# Substitutions in a nanobody against a mycobacterial antitoxin domain

A helical tryptophan, the largest kind of side chain, sat in a site otherwise rich in alanine, serine and glycine. It belonged to the target, an antitoxin Xre/MbcA/ParS-like toxin-binding domain-containing protein from Mycobacteriales. The binder was a nanobody, and all structures and binding effects here came from computation rather than experiment.

Target sequence: MRDKGGRVAADDPLSAHRMKLLGEAFTQTQLAKLVGVSPSQTSRWTSGEERPSPSAAPALIDLEHVYARARLVWGSETARIWMESSNAFLAGARPLDVLRTEGPGRVLEALDAEMWGGAA

Starting nanobody: QVQLQESGGGLVQAGDSLRLSCAASGRTVSIYELGWFRQAPGKEREFVAASGSSTYYADSVKGRFTISRNNAKNTVYLQMNSLKPEDTAVYYCVAARSVPALLSGNPAGVDYWGQGTQVTVSS

Structure prediction before any mutation:
């Protein structure tokens, strides 16, 4: 799926659903900033009037993927706090920043480390 | 690897203010989240405040305590206003791998502890 994010982005029928789920923890303005688009664009994704562009859809999909996995560990507020705060497993980087620059792989590993916390 | 040194504790009257400081040092201190726990006599250690991308507080201190940090000096502060006798405790500066590790309130989530500083609030 993510190996050709443009194809998924051009026809992502789940984008409104992803916006609704992420809305548990993030405002429209925060989501726009995280994905690199305007708030009017995220509003139209939420309503279903528009789907994300090929350049935006992979970021939305990855963001929802990580958030959904964090929700297995924490409630919506704590999941958001984890994603936006620096993390020692990521050498002091924020999961949201690593997610944007590298994709979800290392971020999901950091989540696994939280589940095994103290397992040194 | 990380060392934490508290200061600023003491005896004060109810309603007073007090400011705690924590000097953090060590090669990797910059990658850890810093915060405060406290332990009242006969009670478990409990979360007080954390400084991450934002600030987080236990409900019992929200609105009265403010955590802040000076990254250039690796120092975190706890400004305690409107102190109550129930705030009497040993206050610990703490470092942890993530903000949720601190917010859990579980002492096992803390990677490094300071030695603690006593705060006593008389009625």
């Amino acid at each position: 799926m993510r190996d050709k994010g443009g194809r998924v982005a051009a026809d992502d029928p789940l984008s409104a659903h992803r916006m609704k789920l992420l809305g548990e923890a993030f405002t429209q303005t925060q989501l726009a900033k995280l994905v690199g688009v305007s708030p009017s664009q995220t509003s139209r994704w939420t309503s279903g009037e528009e789907r994300p562009s090929p350049s935006a859809a992979p970021a939305l999909i990855d963001l929802e993927h990580v958030y959904a996995r964090a929700r297995l560990v924490w409630g919506s507020e704590t999941a958001r706090i984890w994603m936006e705060s620096s993390n020692a497993f990521l050498a002091g980087a924020r999961p949201l920043d690593v997610l944007r620059t590298e994709g979800p792989g290392r971020v999901l590993e950091a989540l696994d480390a939280e589940m095994w916390g103290g397992a040194a | 690897q990380v060392q934490l040194q508290e200061s600023g504790g003491g005896l004060v009257q109810a309603g007073d203010s007090l400011r705690l400081s924590c000097a953090a040092s060590g090669r990797t201190v910059s990658i850890y989240e810093l915060g405060w726990f406290r332990q009242a006599p006969g009670k478990e250690r409990e979360f007080v405040a954390a400084s991450g991308s934002s600030t987080y507080y236990a409900d019992s201190v929200k609105g009265r305590f403010t955590i802040s940090r000076n990254n250039a000096k690796n120092t975190v502060y706890l400004q305690m206003n409107s102190l109550k006798p129930e705030d009497t405790a040993v206050y610990y500066c703490v470092a942890a791998r993530s903000v949720p590790a601190l917010l859990s309130g579980n002492p096992a989530g803390v990677d490094y502890w300071g030695q603690g500083t006593q705060v006593t609030v008389s009625s």

Numbering runs sequentially along each chain, without an antibody scheme. The site combined helical target residues, including I81, W82, E84 and E114, with a loop from S85 to G92. Every substitution was made in the nanobody and judged against the baseline, the best design up to that point.

Mutant 1 was I31→L + E33→T, both in CDR1. I31 had rested on target A88, A91 and G92, while E33 hydrogen-bonded to target S86, backbone included. The model suggested that the pair left affinity about where it was, so the baseline stayed. L31 lost G92 and T33 only grazed S86, but the binder's P100 gained contact with target I81, which may have compensated.

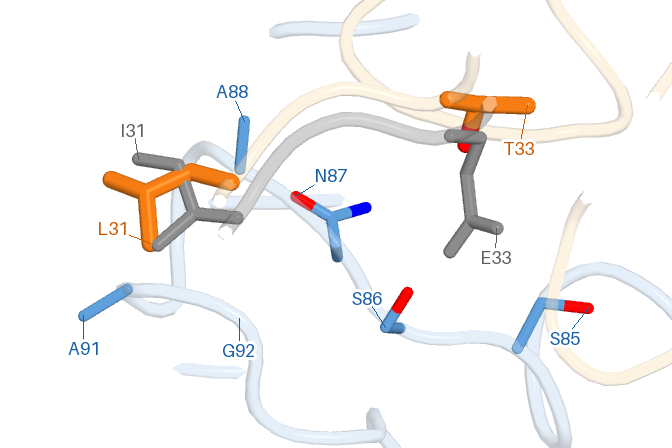
I31→L + E33→T beside target S86, A88, A91 and G92, with old side chains gray, new ones orange and target residues blue. In every panel, a dashed line is a polar contact in that particular model; a bond that most other predictions lack is treated as absent in the text.

Mutant 2, E33→L + S53→Y, replaced two hydrogen-bonding residues: E33 at target S86, and S53, in CDR2, at the backbone of target E84. Predicted affinity was severely compromised. The model found no reliable way to dock the nanobody. Leucine's side chain cannot hydrogen-bond, and tyrosine may have been too large for the serine's space.

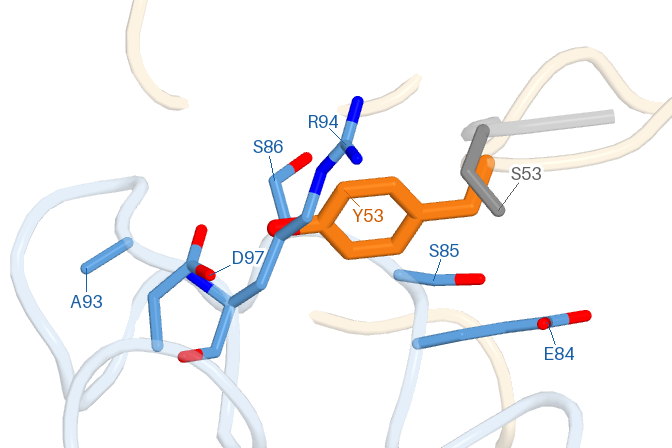
S53→Y near target E84, S85 and R94, overlaid on the baseline pose.

Mutant 3 was I31→T + E33→N, again at the residues facing target A88, A91, G92 and S86. It was a large predicted improvement and became the baseline. T31 kept all three of isoleucine's partners, and N33 kept only the hydrogen bond to the S86 backbone. The contacts did not explain the gain, though a neutral amide may be easier to bury against a backbone than a charged carboxylate.

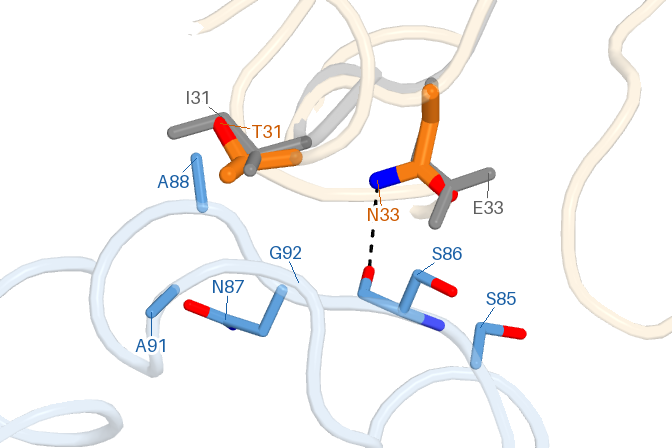
I31→T + E33→N beside target S86, A88, A91 and G92.

Mutant 4, N33→E + S104→T, restored glutamate opposite the target's S86 backbone and altered a CDR3 serine with no steady target contact. Modelled binding appeared greatly diminished. E33 still made the backbone bond, and T104 stayed clear of the target. Together with mutant 3, this hinted at a preference for asparagine, although an indirect effect of T104 remained possible.

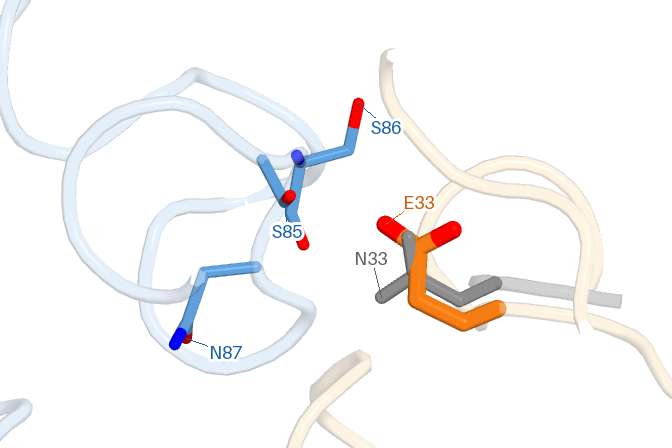
N33→E beside target S85, S86 and N87.

Mutant 5 combined S53→M + R97→S. S53 now lay against target E84, and R97, in CDR3, shared a backbone-to-backbone hydrogen bond with target A88. The model suggested much lower affinity and gave no dependable pose. Serine could in principle keep that bond, so the cause may have been methionine's length or the loss of side-chain bulk at 97.

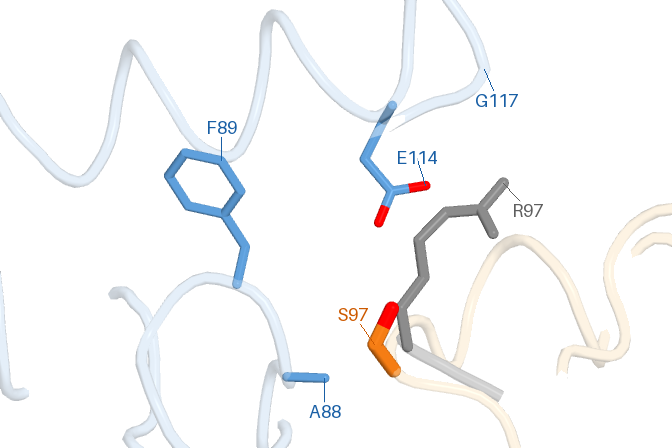
R97→S near target A88, F89 and E114, overlaid on the baseline pose.

Mutant 6 was Y32→G + S98→N. Y32 had leaned on target A88, and S98 had hydrogen-bonded to target E114. Computed affinity was badly compromised, and the nanobody's placement became uncertain. Glycine removed an aromatic ring and may have loosened CDR1, while asparagine may have fitted poorly where a short hydroxyl had served.

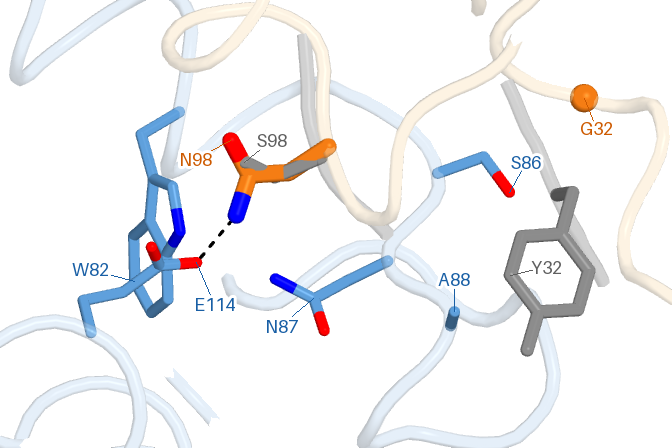
Y32→G + S98→N near target W82, A88 and E114.

Mutant 7, T31→F + P100→F, changed the residue on target A88, A91 and G92, and the CDR3 proline nestled against target W74, T78 and W82. This was a large predicted regression, with no convincing complex. Phenylalanine can pair well with tryptophan, but either new ring may have been too big, and losing proline probably relaxed CDR3.

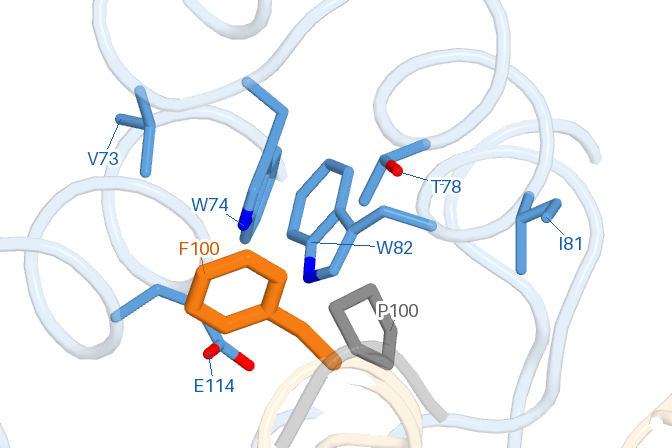
P100→F near target W74, T78 and W82, overlaid on the baseline pose.

Mutant 8 was R97→N + S98→D, at the neighbors bonded to the target's A88 backbone and to its E114. Predicted binding appeared much weaker, and no pose was trustworthy. The pair removed a positive charge and put a negative one beside E114, making repulsion a plausible cause.

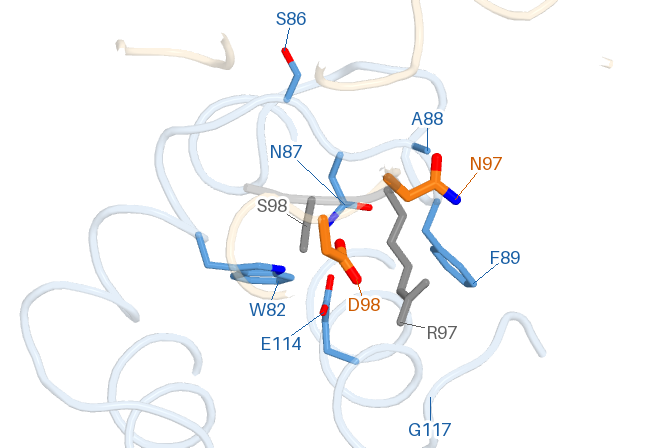
R97→N + S98→D near target A88 and E114, overlaid on the baseline pose.

Mutant 9 made V99→Y + L103→Y in CDR3. Both original residues had pressed on target I81, and V99 also touched target S85. The model put affinity far below the baseline and could not settle on a binding arrangement. Two tyrosines probably crowded a patch that the smaller aliphatic residues already covered.

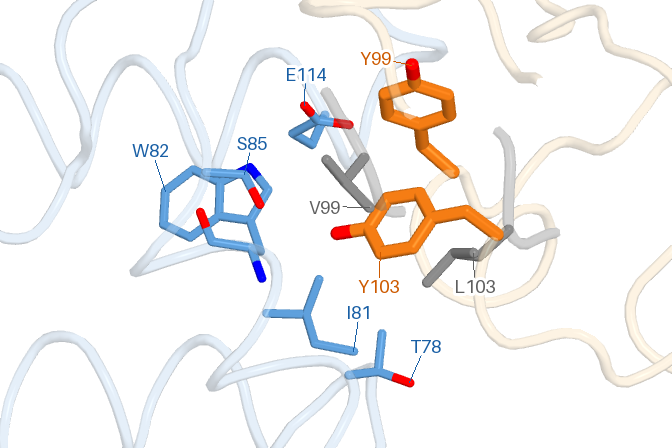
V99→Y + L103→Y near target I81, W82 and S85.

Mutant 10, Y56→W + L103→R, also changed two residues resting on target I81, one in CDR2 and one in CDR3. Predicted affinity was heavily compromised, with no reliable docking. Arginine's charge would suit an isoleucine surface poorly, and tryptophan may not have fitted the tyrosine's space.

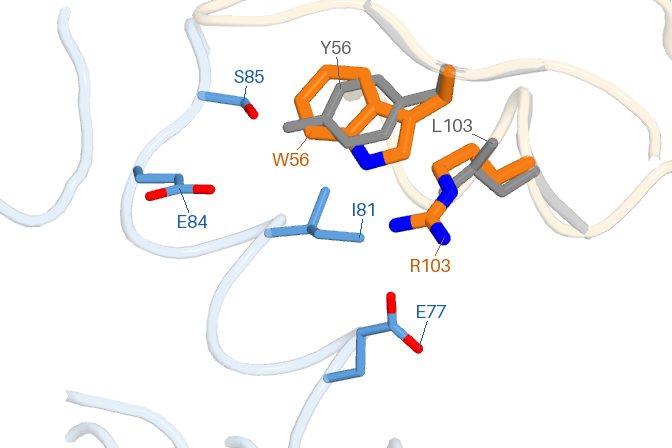
Y56→W + L103→R near target E77, I81 and E84, overlaid on the baseline pose.

Mutant 11 was T31→R + Y56→I, at the contacts with target A88, A91 and G92 and with target I81. It was a steep computed regression, and the pose was left in doubt. Those small loop residues offered arginine no acidic partner, and isoleucine may have lacked tyrosine's reach.

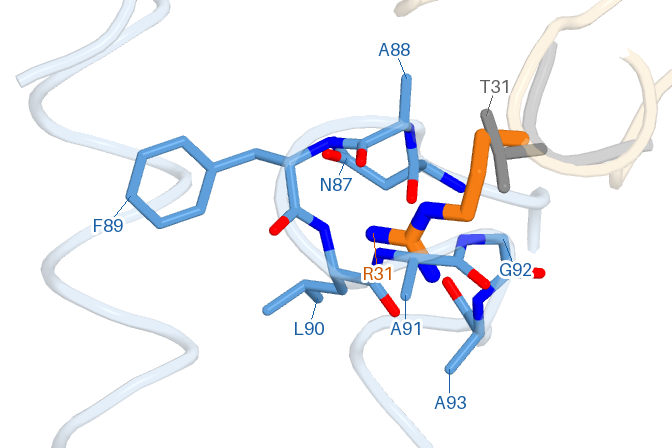
T31→R near target A88, A91 and G92, overlaid on the baseline pose.

Mutant 12, T31→R + Y56→R, repeated the substitution at the target loop and exchanged the ring on target I81 for a second arginine. Modelled binding again appeared greatly diminished, without a credible pose. The shared R31 was a natural suspect, but both mutants had also lost Y56, so the two causes could not be separated.

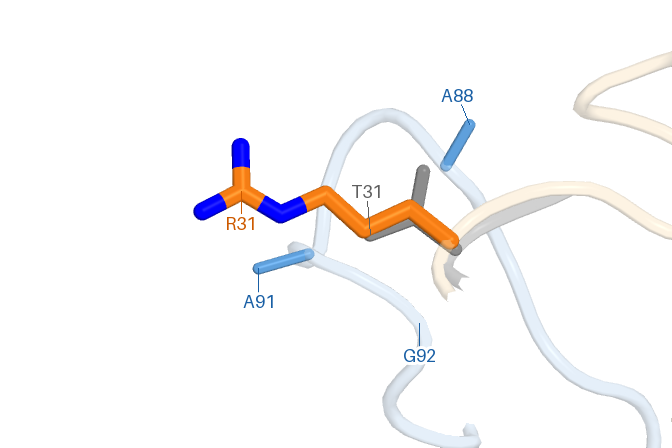
T31→R near target A88, A91 and G92.

Mutant 13 was N33→T + V99→I. N33 had bonded to the target's S86 backbone, and V99 had sat on target I81 and S85. The model suggested far lower affinity, with no well-defined complex. Threonine had hardly reached S86 in mutant 1, so that bond was perhaps lost. One extra carbon at 99 may also have been too much.

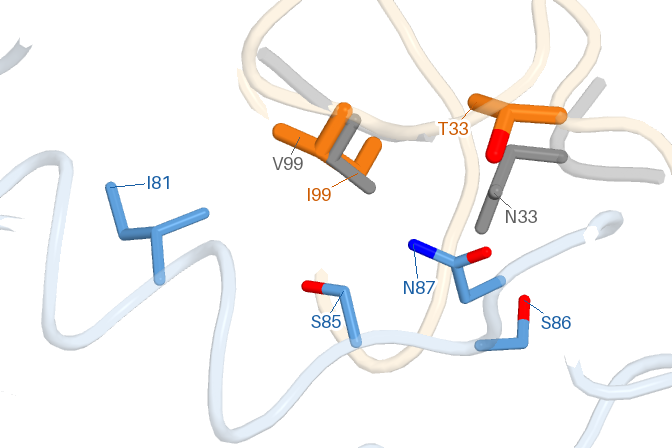
N33→T + V99→I near target I81, S85 and S86.

Mutant 14, S53→H + Y56→V, altered the CDR2 residues touching target E84 and I81, respectively. Computed affinity was severely compromised, and docking was inconclusive. Histidine, like tyrosine and methionine before it, may have been too bulky at 53, while valine may have left I81 partly uncovered.

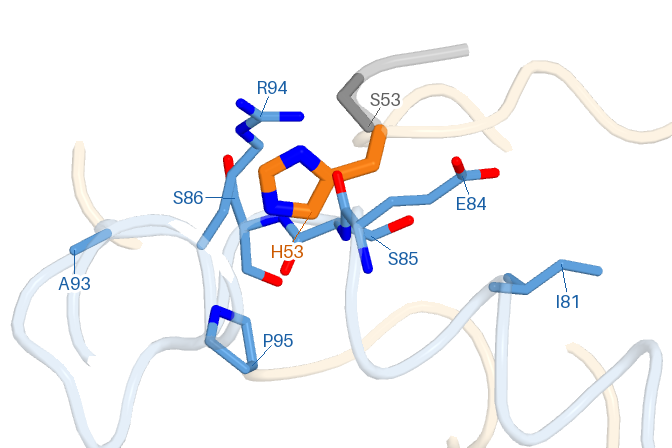
S53→H near target E84, S85 and R94, overlaid on the baseline pose.

Mutant 15 was S53→D + S98→T, replacing the serines at target E84 and E114. The prediction showed essentially no change, and the baseline stayed. D53 traded E84 for a salt bridge with target R94. T98 kept the hydrogen bond to E114 and packed against it and target W82, while the binder's R97 settled onto target A88. Both small side chains apparently fitted, but the added contacts brought no net gain.

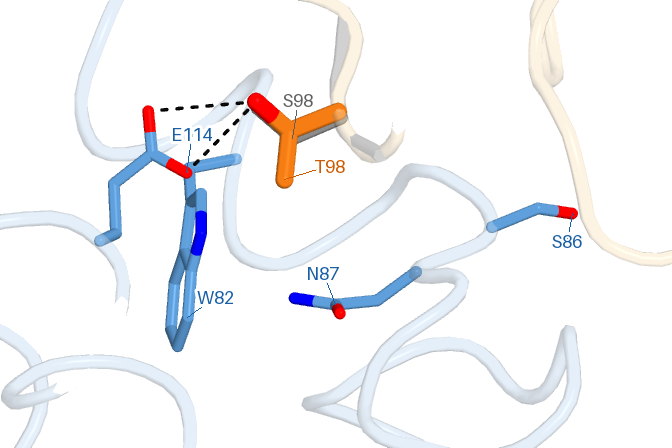
S98→T beside target W82, S86, N87 and E114.

Mutant 16 was R97→I + A101→R in CDR3. R97 had held target A88 through its backbone, and A101 had made no lasting target contact. Predicted binding appeared enhanced, and this became the baseline. I97 kept the backbone bond and packed on target A88 and E114, while R101 formed a salt bridge with E114. The positive charge had seemingly moved to a more useful position, though the new packing could equally have supplied the gain.

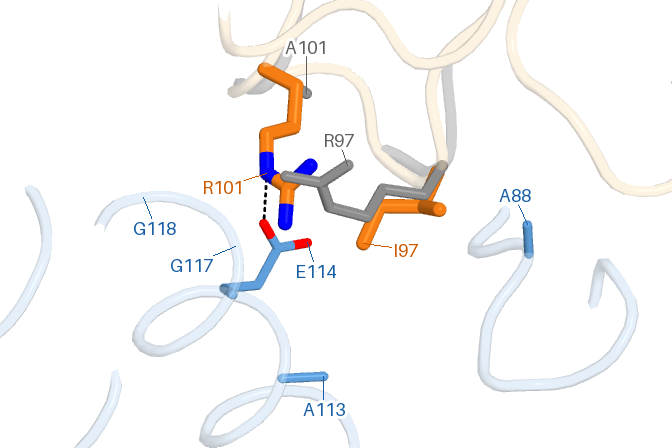
R97→I + A101→R beside target A88, A113, E114 and G117.

The best design was mutant 16, carrying I31→T + E33→N + R97→I + A101→R. It was predicted to bind far better than the starting nanobody, with a confidently modelled interface.

Final nanobody: QVQLQESGGGLVQAGDSLRLSCAASGRTVSTYNLGWFRQAPGKEREFVAASGSSTYYADSVKGRFTISRNNAKNTVYLQMNSLKPEDTAVYYCVAAISVPRLLSGNPAGVDYWGQGTQVTVSS

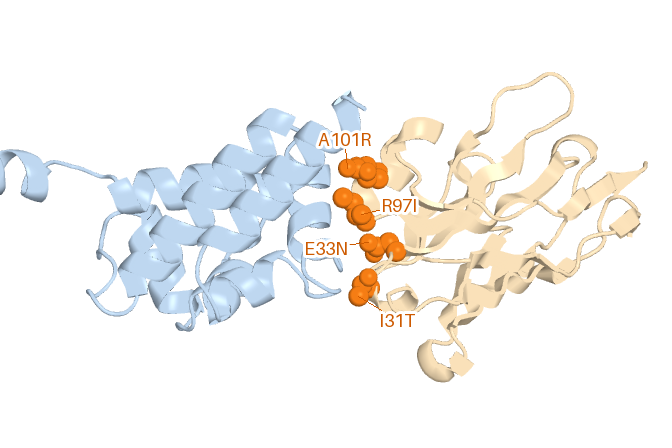
The whole final complex, with the target pale blue, the binder pale orange and side chains that differ from the start as orange spheres.

Because substitutions came in pairs, this target's preferences at single positions are inferences. Along the target loop, the predictions favor compact T31 against A88, A91 and G92, with Y32 on A88 and neutral N33 bonded to the S86 backbone. Binder position 53 seems to want something small and polar, either serine by target E84 and S85 or aspartate reaching target R94.

On the helical side, the predictions favor keeping the binder's Y56, V99 and L103 around target I81, and its P100 against target W74, T78 and W82. Target E114 is best met by a small hydroxyl at 98 and arginine at 101, with isoleucine at 97 adding packing while its backbone holds A88. They argue against bulky residues at 31 and 53, glutamate at 33, a negative charge at 98, and reshaping the nonpolar contacts around I81 and W82.